# Side-chain substitutions in a minibinder against a bacterial transglycosylase

Target transglycosylase: MLSTTAFAALALQCAASVHPDTAHEVARVESGFNPYAIAEIIPKVERKPGDKGVVSYFPKTKEAALQIVNQIESRNHRYSVGLMQITSTNFANFNTTAEKMFDPCENLKVSEQILVDCYKRGGDILRGLSCYYSGNPETGTKPESDFNNTSYIQRIGFNPPDNKKTGWFLQLKMQSERRM

Starting 70-residue binder: MSEEESKLLIKAFKSLLKYGPKSINGITLKKAMKKFLTKEEKKEFIREASEWLDKEGTPEQKEKLKKIIQ

Predicted starting complex, target first:
Amino acid sequence: MLSTTAFAALALQCAASVHPDTAHEVARVESGFNPYAIAEIIPKVERKPGDKGVVSYFPKTKEAALQIVNQIESRNHRYSVGLMQITSTNFANFNTTAEKMFDPCENLKVSEQILVDCYKRGGDILRGLSCYYSGNPETGTKPESDFNNTSYIQRIGFNPPDNKKTGWFLQLKMQSERRM
Amino acid sequence: MSEEESKLLIKAFKSLLKYGPKSINGITLKKAMKKFLTKEEKKEFIREASEWLDKEGTPEQKEKLKKIIQ
């Protein structure tokens, strides 16, 4: 698991268009700063009543992570990997692989590209974050039973960005400033 | 904060000065440094960035550093 300081340094280097606080909150919600986190998405037709739609894996090594990815791929299921939870359906469009996405910097670089694309399509940061989460600019505001009926946007703690000039166009208001 | 983590942050800000998007100006960098760096780390950044900019810096990078120092 990456420390807060190590993550901030990587975000500044590898996802410079995204304010490091925004990247921090996305990574916290997506992976808890675990570079080997894997989320397998279970197709609706394969779910039994009461089953979760997502199965999480936390391997300790890259080799173990790739073995899990191979098993998920043999089941023909989608999955999300790494710090920012890059979904397998995005790999071709962003010229990447599961193996590359277990590298923190490469994960952040692709995450930046997806988030920029989502922001452009959604027109604002809330819709951009929802698009990042699900591909849909609306889904990120809807409560999810797998997460104690919280929405993705609630878990990030979204506040509209200040209109002041900051140089980052993907900026969230800092949570630490709000609390103390 | 460990000395190793301090070096990572200083390296990150040097990278941002050198290769960051043009929309991130010196005032924005100064504000970000206030949040993420100690006073000592900022002094070390200024020393290293000044040395590098004297040899290889563009006018835009030098202007960003001037804002950071102010």
């Amino acid at each position: 698991m990456l420390s807060t300081t190590a993550f901030a340094a990587l975000a500044l280097q590898c996802a410079a268009s995204v304010h490091p606080d925004t990247a921090h909150e996305v990574a916290r919600v997506e992976s808890g700063f675990n570079p080997y986190a894997i989320a397998e998405i279970i197709p609706k037709v394969e779910r039994k009543p009461g089953d979760k739609g997502v199965v999480s894996y936390f391997p300790k090594t890259k080799e173990a992570a790739l073995q899990i990815v191979n098993q998920i791929e043999s089941r023909n299921h989608r999955y999300s990997v790494g710090l920012m939870q890059i979904t397998s359906t995005n790999f071709a469009n962003f010229n990447t692989t599961a193996e590359k996405m277990f590298d923190p910097c490469e994960n952040l670089k692709v995450s930046e590209q997806i988030l920029v694309d989502c922001y452009k399509r959604g027109g604002d940061i809330l819709r951009g974050l929802s698009c990042y989460y699900s591909g849909n600019p609306e889904t990120g505001t809807k409560p999810e039973s797998d997460f104690n009926n919280t929405s993705y946007i609630q878990r990030i703690g979204f506040n509209p960005p200040d209109n002041k000039k900051t140089g980052w166009f993907l900026q969230l208001k800092m949570q630490s400033e709000r609390r103390m | 904060m460990s000395e190793e983590e301090s070096k990572l942050l200083i390296k990150a800000f040097k990278s941002l000065l050198k290769y960051g998007p043009k929309s991130i100006n010196g005032i924005t960098l100064k504000k970000a440094m206030k949040k993420f760096l100690t006073k000592e780390e900022k002094k070390e950044f200024i020393r290293e960035a000044s040395e590098w900019l004297d040899k290889e810096g563009t006018p835009e990078q030098k202007e960003k550093l001037k804002k950071i120092i102010q």

The site centered on a largely nonpolar helical stretch of the target, from Thr5 to Gln13, bordered by Ser3, Ala16, Pro20 and Asp21. In the starting model, binder helix 1 lay along this stretch, while the following loop and helix 2 reached target residues 166 to 168. Helix 2 also met target Ala8, Pro20 and Asp21.

Nothing was measured in the laboratory: every structure was predicted, and every effect was judged by computation. Each mutant was made from, and compared with, the best design up to that point, called the incumbent. All mutations were in the binder.

## Helices 1 and 2 and the loop between them

The complex formed with the binder bearing K11I, A12L and I24V was predicted to be far looser than the starting one. In helix 1, Lys11 had grazed target Gln13 and Ala12 had sat against target Ala9 and Leu12; in the loop, Ile24 had rested on target Trp168. The mutant could not be placed reliably. Leucine may have crowded the space occupied by Ala12, but the three mutations were not separated.

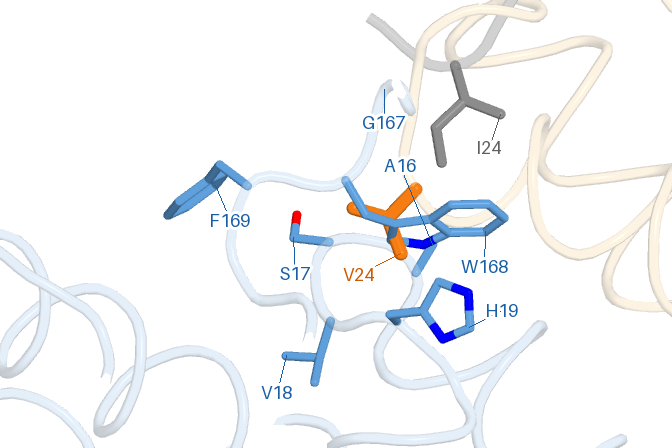
I24V overlaid on the earlier pose near target Ala16, Gly167 and Trp168, with the old side chain in gray, the new in orange and target residues in blue. Each close-up shows one of several predicted models, with close polar atoms joined by dashes; the text counts only contacts that most of the models share.

When L8M, F36Y and L53A were introduced, the modelled complex was tighter, and this mutant became the incumbent. Leu8 in helix 1 had only brushed target Ala9, whereas the longer, more flexible Met8 packed against Ala6, Ala9 and Leu10. In helix 2, Phe36 had contacted target Ala8 and Pro20, while Tyr36 contacted Ala8 and Leu12. Binder Leu16 also picked up target Leu12. Position 53, in helix 3, made no lasting contact with either side chain. Broader nonpolar packing was a plausible explanation, although this comparison could credit no single mutation.

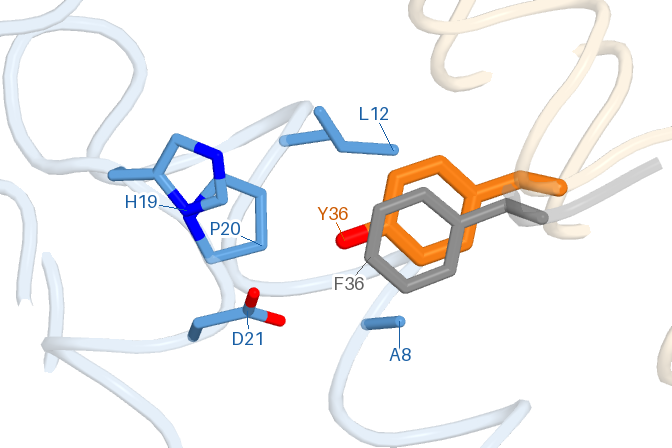
F36Y beside target Ala8, Leu12, Pro20 and Asp21.

With K22R, the complex seemed more tightly bound in the prediction, and the mutation was kept. Neither lysine nor arginine at this loop position engaged the target steadily. Binder Thr28 recovered a hydrogen bond to the backbone of target Thr166, also seen in the starting model, so any benefit was probably indirect.

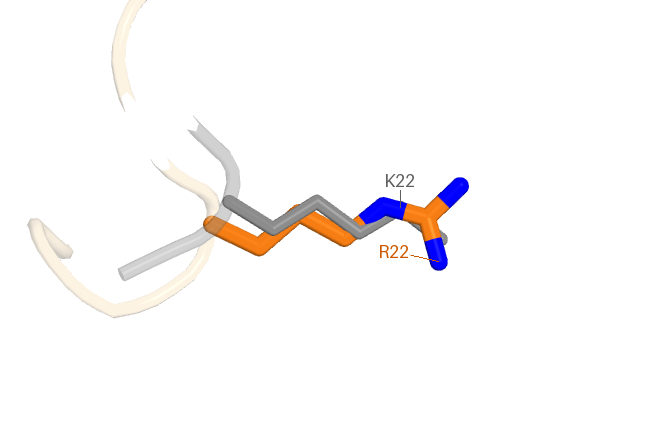
K22R, with no target residue close enough to be drawn.

## The N-terminal end of the binder

For E5D, predicted affinity fell sharply relative to the incumbent. Glu5 in helix 1 had hydrogen-bonded to target Ser3 and leaned on Thr5, and the mutant had no dependable pose. Aspartate keeps the charge but is one methylene shorter, which may have left Ser3 out of reach.

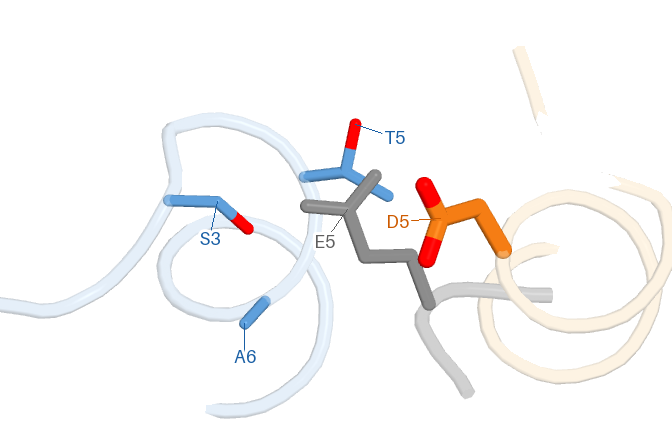
E5D near target Ser3, Thr5 and Ala6.

The binder bearing M1P was expected to form a tighter complex than the incumbent, and replaced it. Met1, just ahead of helix 1, had lain against target Thr5, whereas Pro1 made no persistent contact. Binder Met8 also lost its packing on target Ala9. These losses did not explain the improvement, but they suggested that the Met1 contact was dispensable.

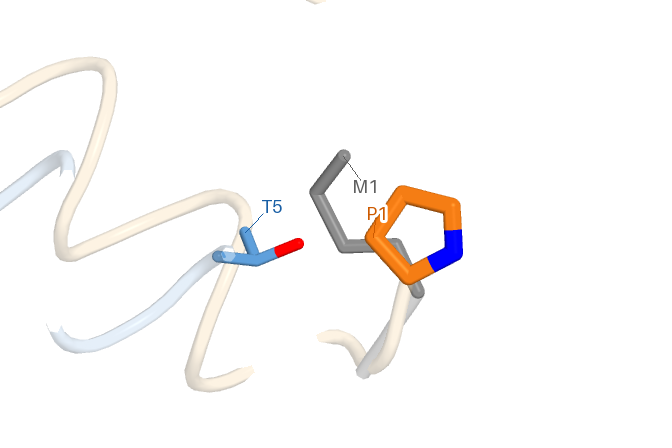
M1P next to target Thr5.

## The nonpolar center

When L9V, F13N and T28Q were introduced, the computed complex was much weaker. In helix 1, Leu9 had covered target Thr5 and Ala9, and Phe13 had covered Leu12. In helix 2, Thr28 had bonded to the backbone of target Thr166 and touched Trp168. No credible pose emerged for the mutant. A shorter valine and a polar asparagine would both offer less nonpolar surface, and glutamine would move the hydrogen-bonding group, so any of the three could have contributed.

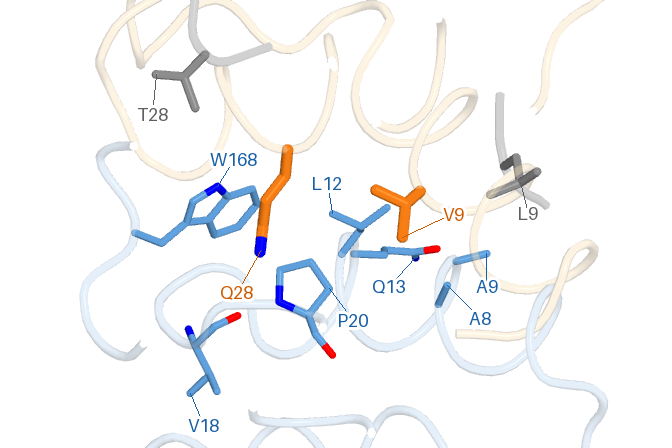
T28Q and L9V overlaid on the earlier pose, with target Ala9, Leu12, Pro20 and Trp168.

With A32L, the modelled complex appeared more tightly bound, and the mutation was carried forward. Ala32 in helix 2 had made no regular contact, while Leu32 lightly touched target Leu12 and Pro20. The binder shifted: its Ser23 lost both the backbone hydrogen bond and the packing with target Gly167, and its Ile24 left Trp168. The larger side chain may have favored a different seating on the nonpolar patch, since its own slight contacts hardly accounted for the gain.

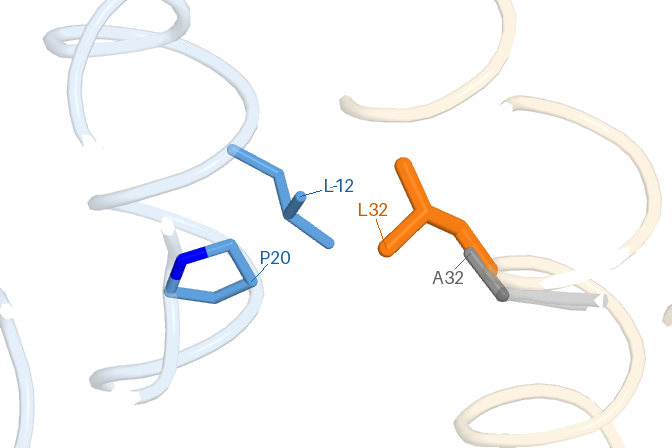
A32L facing target Leu12 and Pro20.

For Y36K, computed affinity was greatly decreased relative to the incumbent. Tyr36 had by then spanned target Ala8, Leu12 and Pro20, and the lysine mutant could not be docked with confidence. A flexible, charged side chain was presumably a poor substitute for an aromatic ring on this surface, even with target Asp21 nearby.

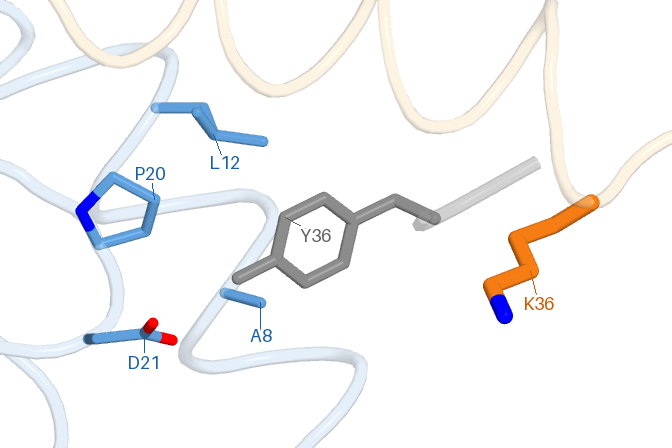
Y36K overlaid on the earlier pose, with target Ala8, Leu12, Pro20 and Asp21.

The complex with the binder bearing M8I was predicted to be far looser than with the incumbent. Met8 had reached target Ala6 and Leu10, whereas the mutant's placement was uncertain. Isoleucine is also hydrophobic, but it is shorter and branches next to the backbone, so shape and reach probably mattered here.

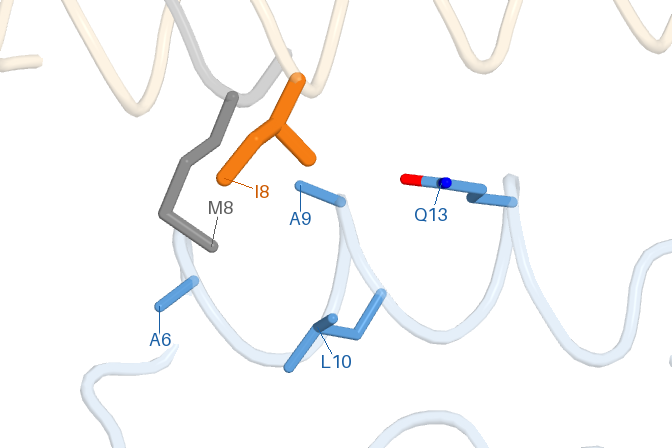
M8I near target Ala6, Ala9, Leu10 and Gln13.

## The rim and the adjoining packing positions

When K35L was introduced, the predicted complex was much weaker. Lys35 in helix 2 had formed a salt bridge with target Asp21. Leu35 held no stable contact, and the binder moved. Leucine cannot pair with a carboxylate, and the lost charge pair may have helped fix the position of helix 2.

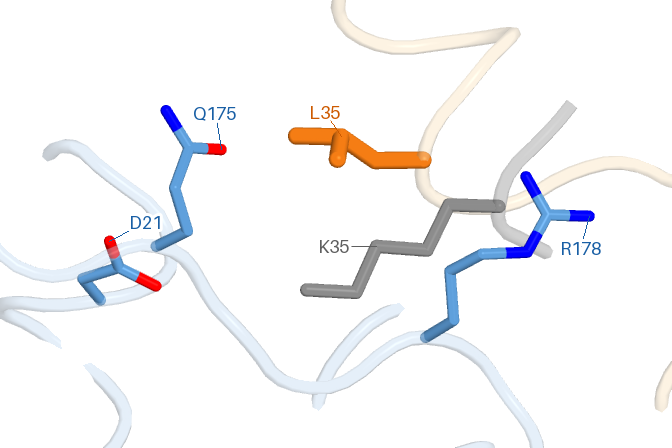
K35L with target Asp21, Gln175 and Arg178.

With E5T, A12G and I24V, the complex seemed far more loosely bound in the model. Glu5 had engaged target Ser3 and Thr5, Ala12 had fitted against Ala9 and Gln13, and Ile24 had come to rest on Ala16. The mutant lacked a trustworthy pose. Each mutation shortened a contacting side chain, and glycine also tends to destabilize helices, but their individual effects remained unknown.

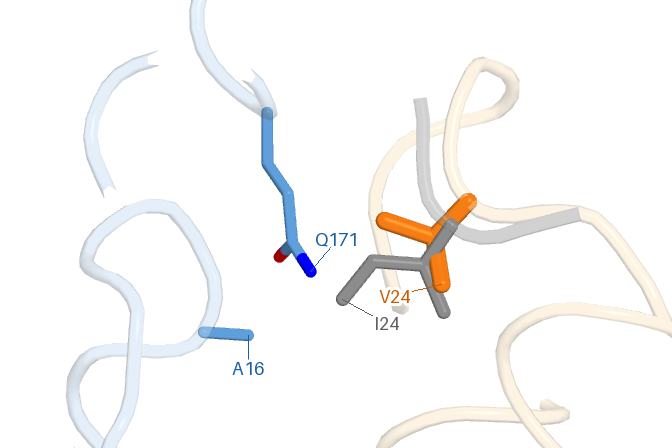
I24V overlaid on the earlier pose, near target Ala16 and Gln171.

For the reversion M8L, predicted affinity decreased relative to the incumbent. Leu8 retained target Ala6 but missed Leu10, and binder Ala12 lost its contact with target Gln13. This mutant isolated one of the earlier combined mutations and supported methionine in its own right. As with isoleucine, a shorter, branched side chain apparently fitted less well, although the penalty was smaller.

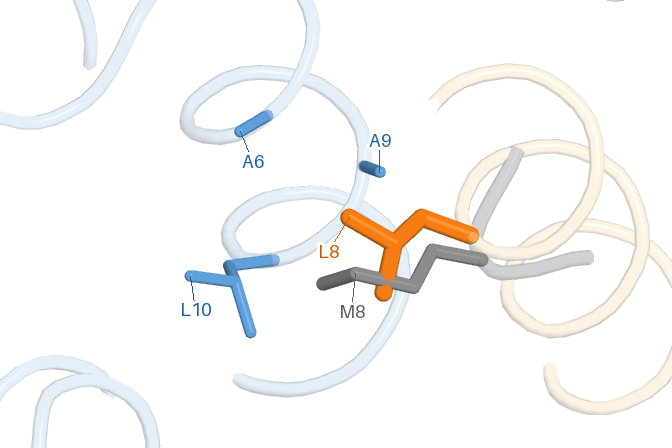
M8L beside target Ala6, Ala9 and Leu10.

The binder bearing A12I, S23H and Y36T was expected to form a far looser complex than the incumbent. Ala12 had packed against target Ala9 and Gln13, Ser23 in the loop had only skimmed Gln171, and Tyr36 had covered Ala8, Leu12 and Pro20. The prediction gave no reliable arrangement for the mutant. Crowding at position 12 and loss of the ring at position 36 were both plausible causes, and an effect of histidine could not be excluded.

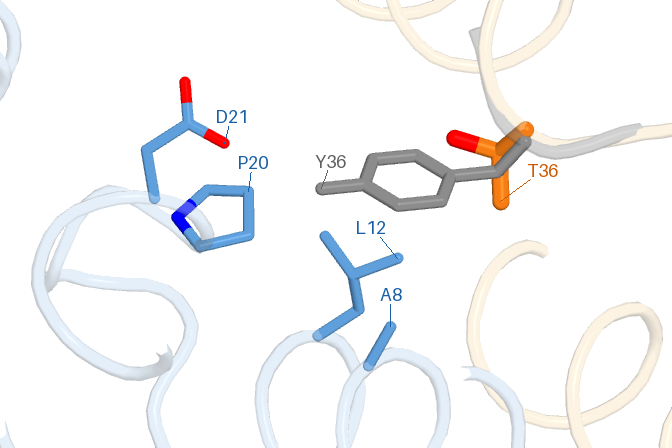
Y36T overlaid on the earlier pose, with target Ala8, Leu12, Pro20 and Asp21.

When E5D was introduced again, now alongside Pro1 and Leu32, the computed complex was much weaker. This time a pose was obtained, in which Asp5 still touched target Thr5 but lacked the hydrogen bond to Ser3, consistent with insufficient reach. Binder Ala12 lost target Gln13, and Tyr36 lost Leu12. Firmer packing of Leu32 on target Pro20 and a new hydrogen bond from Tyr36 to Asp21 evidently did not compensate.

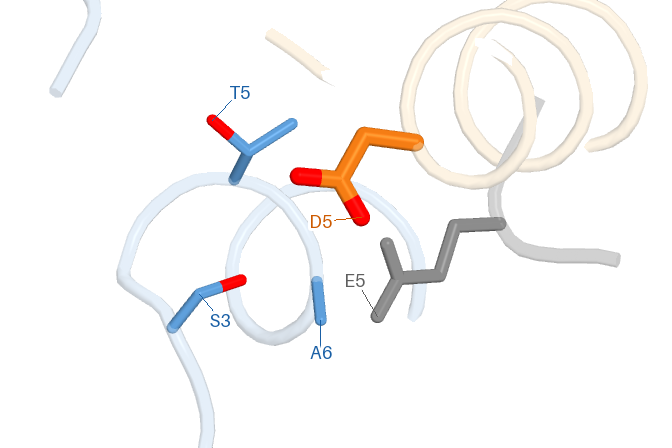
E5D with target Ser3, Thr5 and Ala6.

With P21Y, the modelled complex appeared more loosely bound. Pro21 in the binder loop had sat against target Ala16, whereas Tyr21 made only a glancing contact with target Met180. The pose shifted, and binder Tyr36 gained a hydrogen bond to target Asp21. Proline may have supplied both a compact contact and a backbone constraint that tyrosine could not.

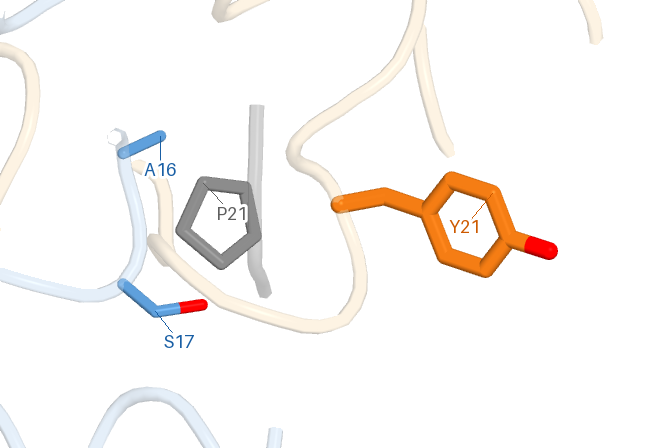
P21Y near target Ala16 and Ser17.

## The complete interface

The best design carried M1P, L8M, K22R, A32L, F36Y and L53A. It had a confidently modelled interface and was predicted to bind far more tightly than the starting design.

Final binder: PSEEESKMLIKAFKSLLKYGPRSINGITLKKLMKKYLTKEEKKEFIREASEWADKEGTPEQKEKLKKIIQ

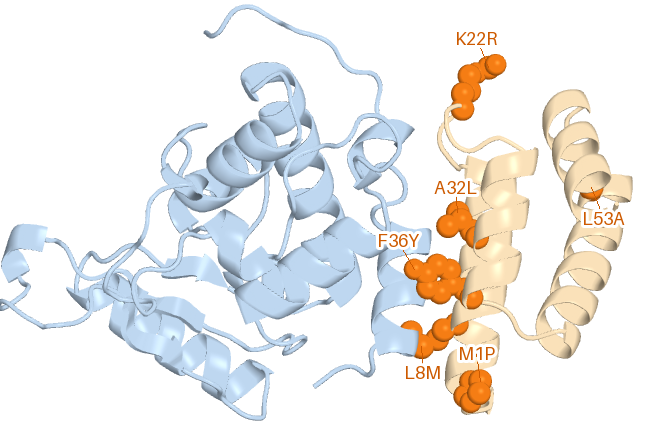
The final complex, with the target in pale blue, the binder in pale orange and side chains differing from the start as orange spheres.

Overall, the predictions favored a closely fitted nonpolar center with a polar anchor at either end. The anchors were a long acidic side chain, binder Glu5, reaching target Ser3, and a positive one, binder Lys35, paired with target Asp21. Between them, the models preferred unbranched Met8 against target Ala6 and Leu10, aromatic Tyr36 over Ala8, Leu12 and Pro20, and leucine over alanine at position 32. Compact Pro21 was favored beside target Ala16.

Binder Leu9, Phe13 and Leu16 supplied further nonpolar packing around target Ala9 and Leu12. Ala12 fitted against target Ala9 and Gln13, Lys11 lay on Gln13, and Ile24 on Ala16. Leu16 was never mutated and the others changed only in combination, so their individual requirements were less certain. The predictions argued against shortening Glu5, branching at position 8, removing the charge at 35, replacing the ring at 36 with lysine, and placing a bulky aromatic residue at 21.